# Tuning a minibinder for a DinB family protein

The target is a DinB family protein from Bacillaceae.

Target sequence: MNKIELIIMNSNEVRRRSLNLWSSIPSEVLFHRVDSSSMTILEQVRHVLEAEYLYLEILKTRKSLPYSDDEPNPFNTRDFTTIQDEVDFAKPYRKNFLDFIMGLNEEDLENIKIDRSDVGYTRNLGDMLMRMAYHEAVHTGQLLRDMRALGLKRPHLWD

Starting binder: MLDVARSLIDFDVFLYGLPPAPPPDADPDSPEARKRREALAFLARRALRYRRRGERAERRARRRR

Predicted structure:
């Protein structure tokens, strides 16, 4: 298994666990906030899915996103309804993200630089790619905590 | 336990980035200071958009009960 295949495998396994978790969340708690400054459970799901769309733009342009509302983000134009609606909407963007990774050579992971010097760092492509599964897993932990705080039975994710 | 508000800020910084804070004695009108204020204003608008849509959806869910 080469490094590109390993990154894809890790992404797929993290998403499989996210989907198992998300499917277990009762519809009655989708709009729950831990406090007034918190995202709801459903907002967190969108946030995880939107991150792949936004991050892909960073990787393709090799620089930070602009701080601009000039071009609409397709994730920002929709009302919230259900987790399944969020997952379905995100499918083409997830495909684009995985297709980008599948098109890489292993040397690209070290040789391509993503210039985030405007926000204090520059990293190679491989470093940036490993962060996406990590980001999603952090949200899995937050959602498991939210479910515990609500007294909900949590699925067994660790197979 | 992670503060969810703090986690939202951290993850929006993960995606969009936030320019480093200027030194305490830096010119408040420097390009660096202005860029950081622009970033913070954008992140605040983005968080507010998420919240407004979430609150609308919550109100709709309550009315169906």

All structures and effects of sequence changes described here are computed predictions, not measurements.

## Contacts along the two helices

Round 1 makes two swaps in the binder's second helix, Phe42→Tyr and Arg53→Met. Phe42 rests against target Tyr67, Ser68 and Asp69, while Arg53 lies along the target loop from Asn76 to Phe80, forming a salt bridge with Asp79.

Against the starting design, the variant ties on predicted affinity. Tyr42 adds a hydrogen bond to Asp69, but binder Arg45 loses its salt bridge there, and Met53 cannot pair with Asp79. Gains and losses may cancel. Only improvements are carried forward, so the parent, meaning the best design so far, stays unchanged.

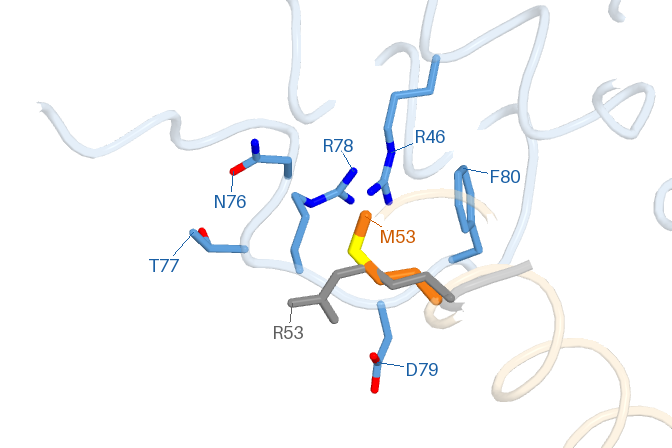
Arg53→Met beside target Asn76, Asp79 and Phe80, with the old side chain gray, the new one orange and target residues blue. Throughout, dashed lines are the polar contacts of just the one model drawn; the text counts only contacts that most of the models share.

Round 2 tries Tyr16→Gln in the first helix, where the tyrosine nestles among target Leu54, Leu65 and Tyr67. The variant is expected to lose affinity. Glutamine gives up the Leu54 contact and the backbone hydrogen bond to Tyr67, suggesting that a smaller, polar side chain suits this greasy patch poorly.

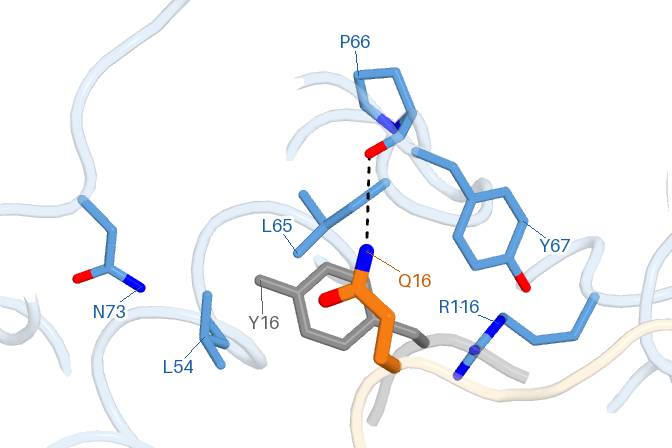
Tyr16→Gln among target Leu54, Leu65, Tyr67 and Arg116.

## The flanking surfaces and loops

Round 3 combines Leu2→Asn, at a position with no lasting target contact, and Ala57→Trp, where the second helix meets target Phe31 and Phe80. With these swaps in place, the binder is predicted to bind more loosely. Trp57 reaches additional target residues, including Leu30, Leu42 and Thr81, while binder Ala61 loses Phe31. The bulky ring may unsettle the helix's fit, though neither swap is tested alone.

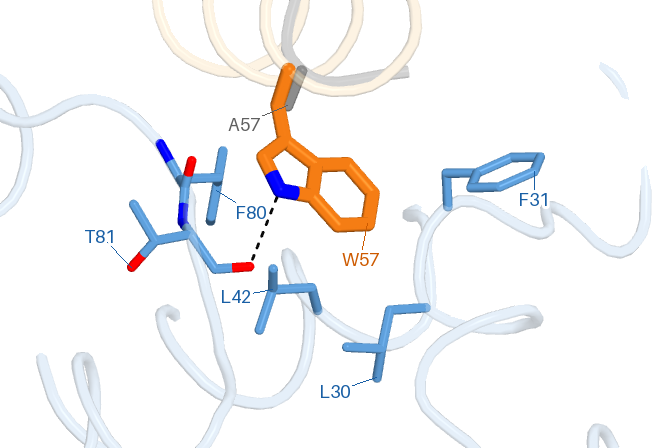
Ala57→Trp with target Leu30, Phe31, Leu42, Phe80 and Thr81.

Round 4 pairs Pro19→Asn in the binder's connecting loop with Glu58→Asp in its second helix. The old residues touch target Val119 and Phe31, respectively. Modelled engagement with the target likely fades. Asp58 still reaches Phe31, but both Asn19 and its neighbor Pro20 lose Val119. Proline restricts the backbone, so it may hold this loop in position.

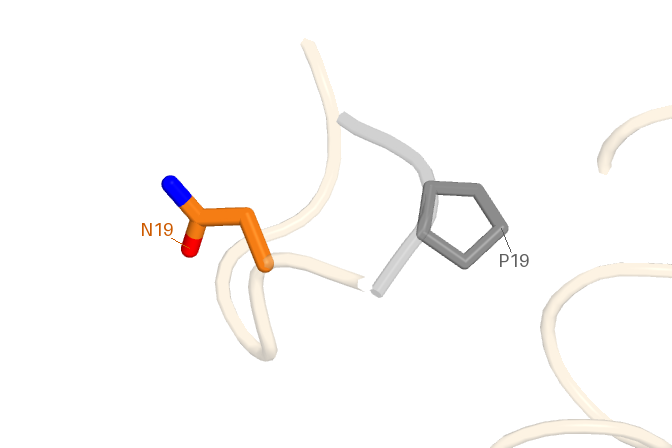
Pro19→Asn, with the old binder overlaid on the new pose and no target residue near enough to draw.

Round 5 tries Ala5→Leu in the binder's N-terminal loop, where alanine has no stable target partner. The swap may leave the binder about as potent as the parent in predicted binding. Leucine finds no partner either, so its extra hydrophobic surface probably goes unused.

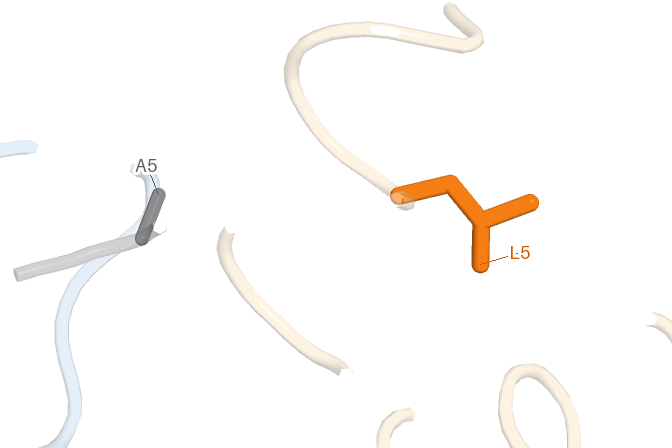
Ala5→Leu, with the old binder overlaid on the new pose and no target residue within drawing range.

Round 6 brings Val4→Glu and Ala39→Leu. Val4 makes no consistent contact, while Ala39, in the second helix, sits against target Tyr67. For binding, the pair is predicted to be harmful. Glu4 only grazes target Ser36 and Ser37. Leu39 still meets Tyr67, but binder Gly17 loses its backbone hydrogen bond to that residue, and binder Pro20 leaves Val119. Crowding near Tyr67 is plausible, though either swap could be responsible.

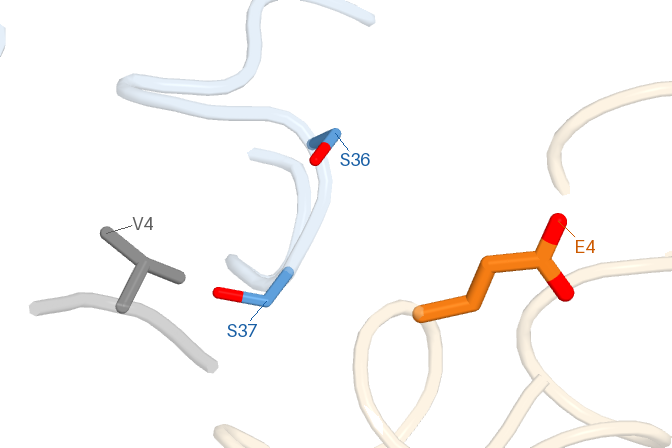
Val4→Glu near target Ser36 and Ser37, with the old binder overlaid on the new pose.

## The second helix's contact face

Round 7 tests Gly54→Leu and Arg56→Lys. Gly54 skims target Phe31, Arg33, Glu43 and Phe80, and Arg56 pairs with target Asp79. Against the parent, the variant ties on computed affinity. Lysine keeps the positive charge and the salt bridge, while leucine settles against Phe31, Glu43 and Phe80. The contacts do not explain why this added packing brings no gain.

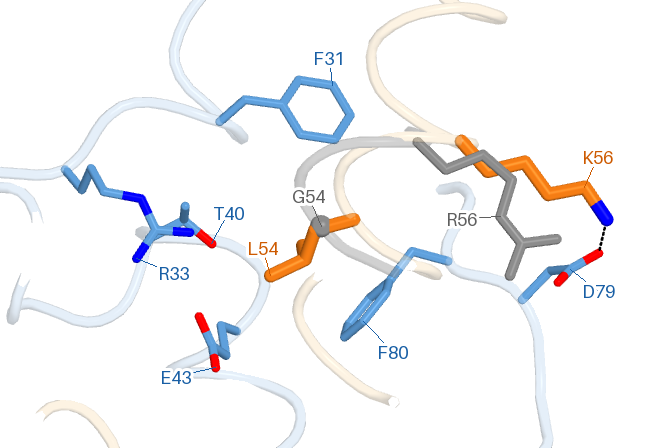
Gly54→Leu and Arg56→Lys with target Phe31, Glu43, Asp79 and Phe80.

Round 8 takes Glu58→Asp alone, shortening a side chain that leans on target Phe31. The variant is expected to keep the parent's affinity. Both the charge and the contact survive, which points to Pro19→Asn as the likelier cause of the loss in round 4.

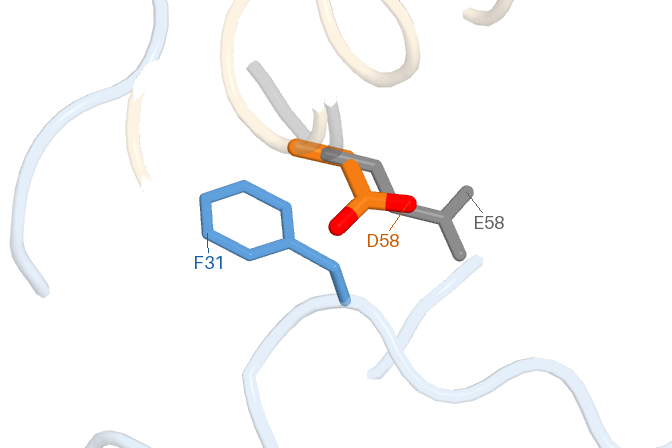
Glu58→Asp next to target Phe31.

Round 9 makes Arg49→Thr and Tyr50→Arg. Arg49 forms a salt bridge with target Asp69. Tyr50 lies against target Glu43, Arg46 and Phe80 and hydrogen-bonds to target Glu50.

With both swaps made, the binder is predicted to bind much as before. The salt bridge and hydrogen bond disappear, and Arg50 touches target Met39, Glu43 and Phe80. Either the lost bonds matter little or new contacts elsewhere compensate.

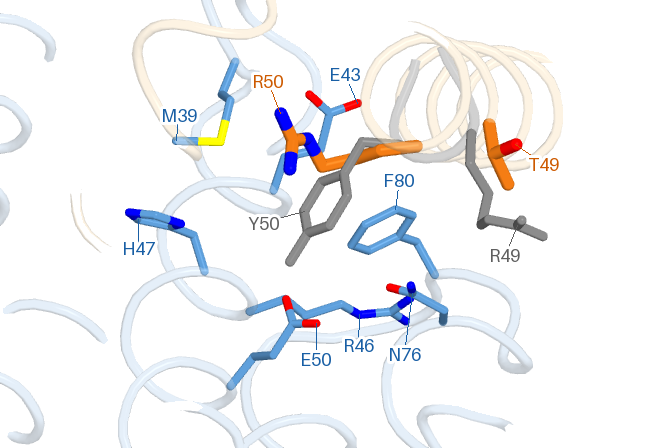
Arg49→Thr and Tyr50→Arg with target Met39, Glu43, Glu50 and Phe80.

## Around target Ser37, Met39 and His47

Round 10 combines Phe11→Glu with Tyr50→Lys. Phe11, in the first helix, only brushes target His47, while Tyr50 has the packing and hydrogen bond just described. Modelled engagement likely intensifies, and this variant becomes the parent.

Glu11 now rests against target Met39, and Lys50 makes only glancing contact with target Glu43 and His47. Glutamate may suit the polar surroundings of His47 better than a phenyl ring does, but this round cannot divide the credit.

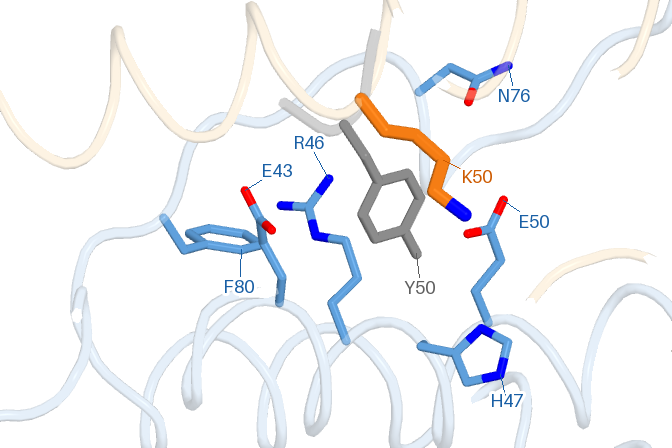
Tyr50→Lys with target Glu43, Arg46, His47 and Glu50.

Round 11 tries Asp3→Glu at an N-terminal position lacking a regular target contact. By prediction, the swap may leave the binder as potent as its new parent. The longer side chain keeps its charge and just reaches target Ser37, probably too lightly to matter.

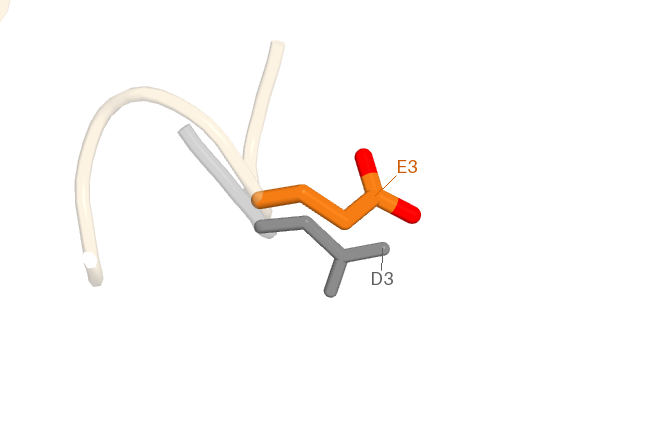
Asp3→Glu, with no target residue close enough to show.

Round 12 makes Leu8→Tyr in the first helix, where leucine touches target Ser38. For binding, the swap is predicted to be beneficial, and Tyr8 joins Glu11 and Lys50 in the parent.

Tyrosine lies against target Met39 and Glu43 and hydrogen-bonds to Arg33 and Glu43. Next door, binder Ser7 gains a backbone hydrogen bond with target Ser37. A ring tipped with a hydroxyl seems well matched to a site that mixes hydrophobic and charged groups.

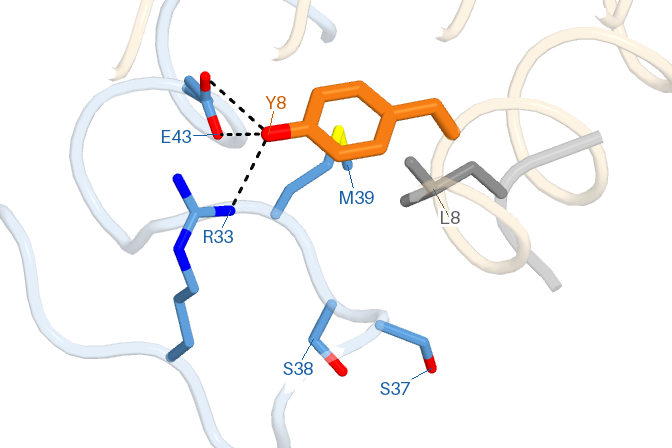
Leu8→Tyr among target Arg33, Ser38, Met39 and Glu43.

Round 13 tests Val4→Tyr, where valine now lightly touches target Ser36 and Ser37. Against the parent, the variant loses on predicted affinity. Tyrosine gets no better hold on the serines, and binder Pro19 loses target Val119. The cost may come from a shift in overall fit, since the local contacts do not explain it.

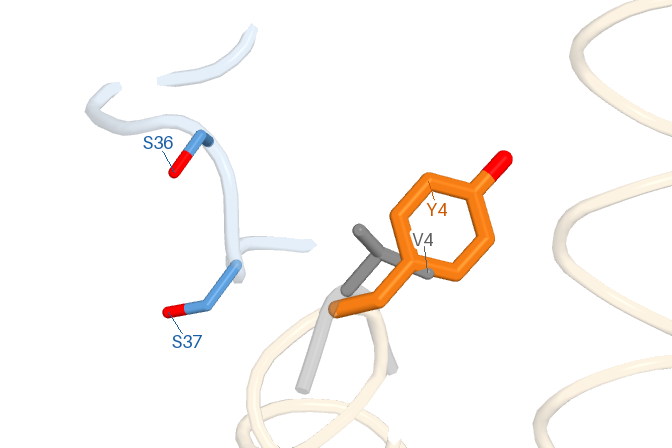
Val4→Tyr beside target Ser36 and Ser37.

Round 14 restores a starting residue with Glu11→Phe. In the current parent, Glu11 contacts target Met39, His47 and His139, with a hydrogen bond to His139. The variant is expected to lose affinity.

Phenylalanine keeps those neighbors and adds target Gln142, but cannot make the hydrogen bond. This lone swap supports a role for Glu11 itself, probably through polar pairing that extra bulk cannot replace.

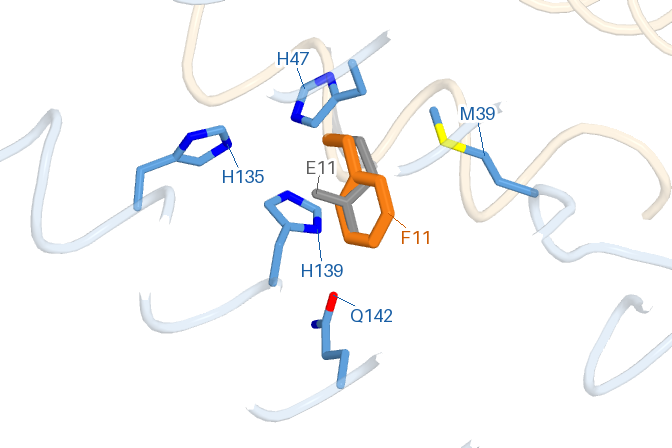
Glu11→Phe with target Met39, His47, His139 and Gln142.

## The patch around target Leu54

Round 15 tries Tyr16→Arg, replacing the ring that sits among target Leu54, Leu65 and Tyr67. With arginine there, the binder is predicted to bind more loosely. The backbone hydrogen bonds persist and a new bond reaches target Pro66, but packing against Leu54 and Tyr67 is lost. As with glutamine, a flexible polar chain appears to be a poor substitute for the ring.

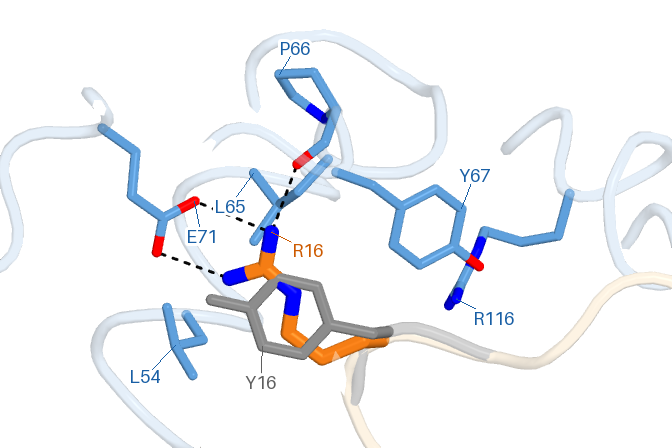
Tyr16→Arg with target Leu54, Leu65, Pro66 and Tyr67.

Round 16 pairs Leu15→Lys with Pro19→Ala. Leu15, in the first helix, sits against target Ala51 and Tyr55, and Pro19 against target Val119. Modelled engagement likely fades.

Lys15 gains a salt bridge with target Glu50 and a hydrogen bond to His47, but leaves Tyr55. Ala19 hardly reaches Val119, binder Pro20 loses it, and binder Asp12 ends up near the like-charged Glu50. These costs may outweigh the new bonds, though neither swap is isolated.

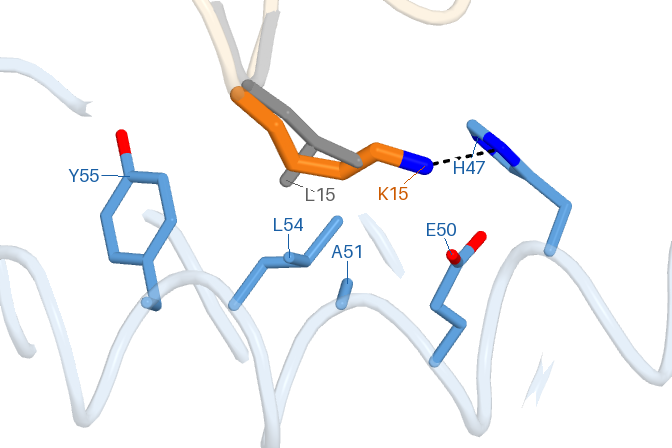
Leu15→Lys among target His47, Glu50, Ala51, Leu54 and Tyr55.

## The whole interface

The best design comes from round 12 and carries Leu8→Tyr, Phe11→Glu and Tyr50→Lys. Its predicted binding is far better than the starting design's, and its interface is modelled with confidence.

Final binder: MLDVARSYIDEDVFLYGLPPAPPPDADPDSPEARKRREALAFLARRALRKRRRGERAERRARRRR

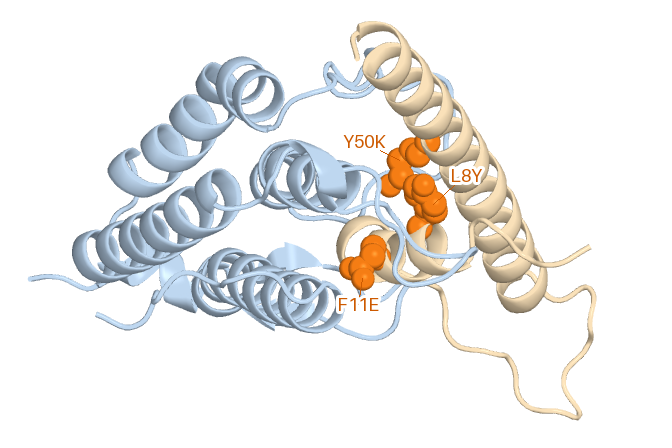
The final complex, with the target pale blue, the binder pale orange and side chains that differ from the start as orange spheres.

The predictions favor a first helix with two kinds of chemistry. One part offers hydrogen bonds: Tyr8 to target Arg33 and Glu43, and Glu11 to target His139. The other is hydrophobic, with Phe14, Leu15 and Tyr16 covering target Met132, Tyr55, Leu54 and Tyr67. Of those three binder residues, the evidence is most direct for aromatic Tyr16. Beyond the helix, the predictions favor keeping Pro19 and Pro20 against target Val119, since every variant that loses either contact fares worse.

The second helix presents arginines to target Glu50, Asp69 and Asp79, yet tolerates several swaps. Lys50 is carried along without separate evidence of a benefit.

The predictions argue against flexible polar residues at binder position 16, phenylalanine at 11 and tyrosine at 4. Less certainly, because those swaps come in pairs, they also discourage charge at 15 and bulk at 39 or 57.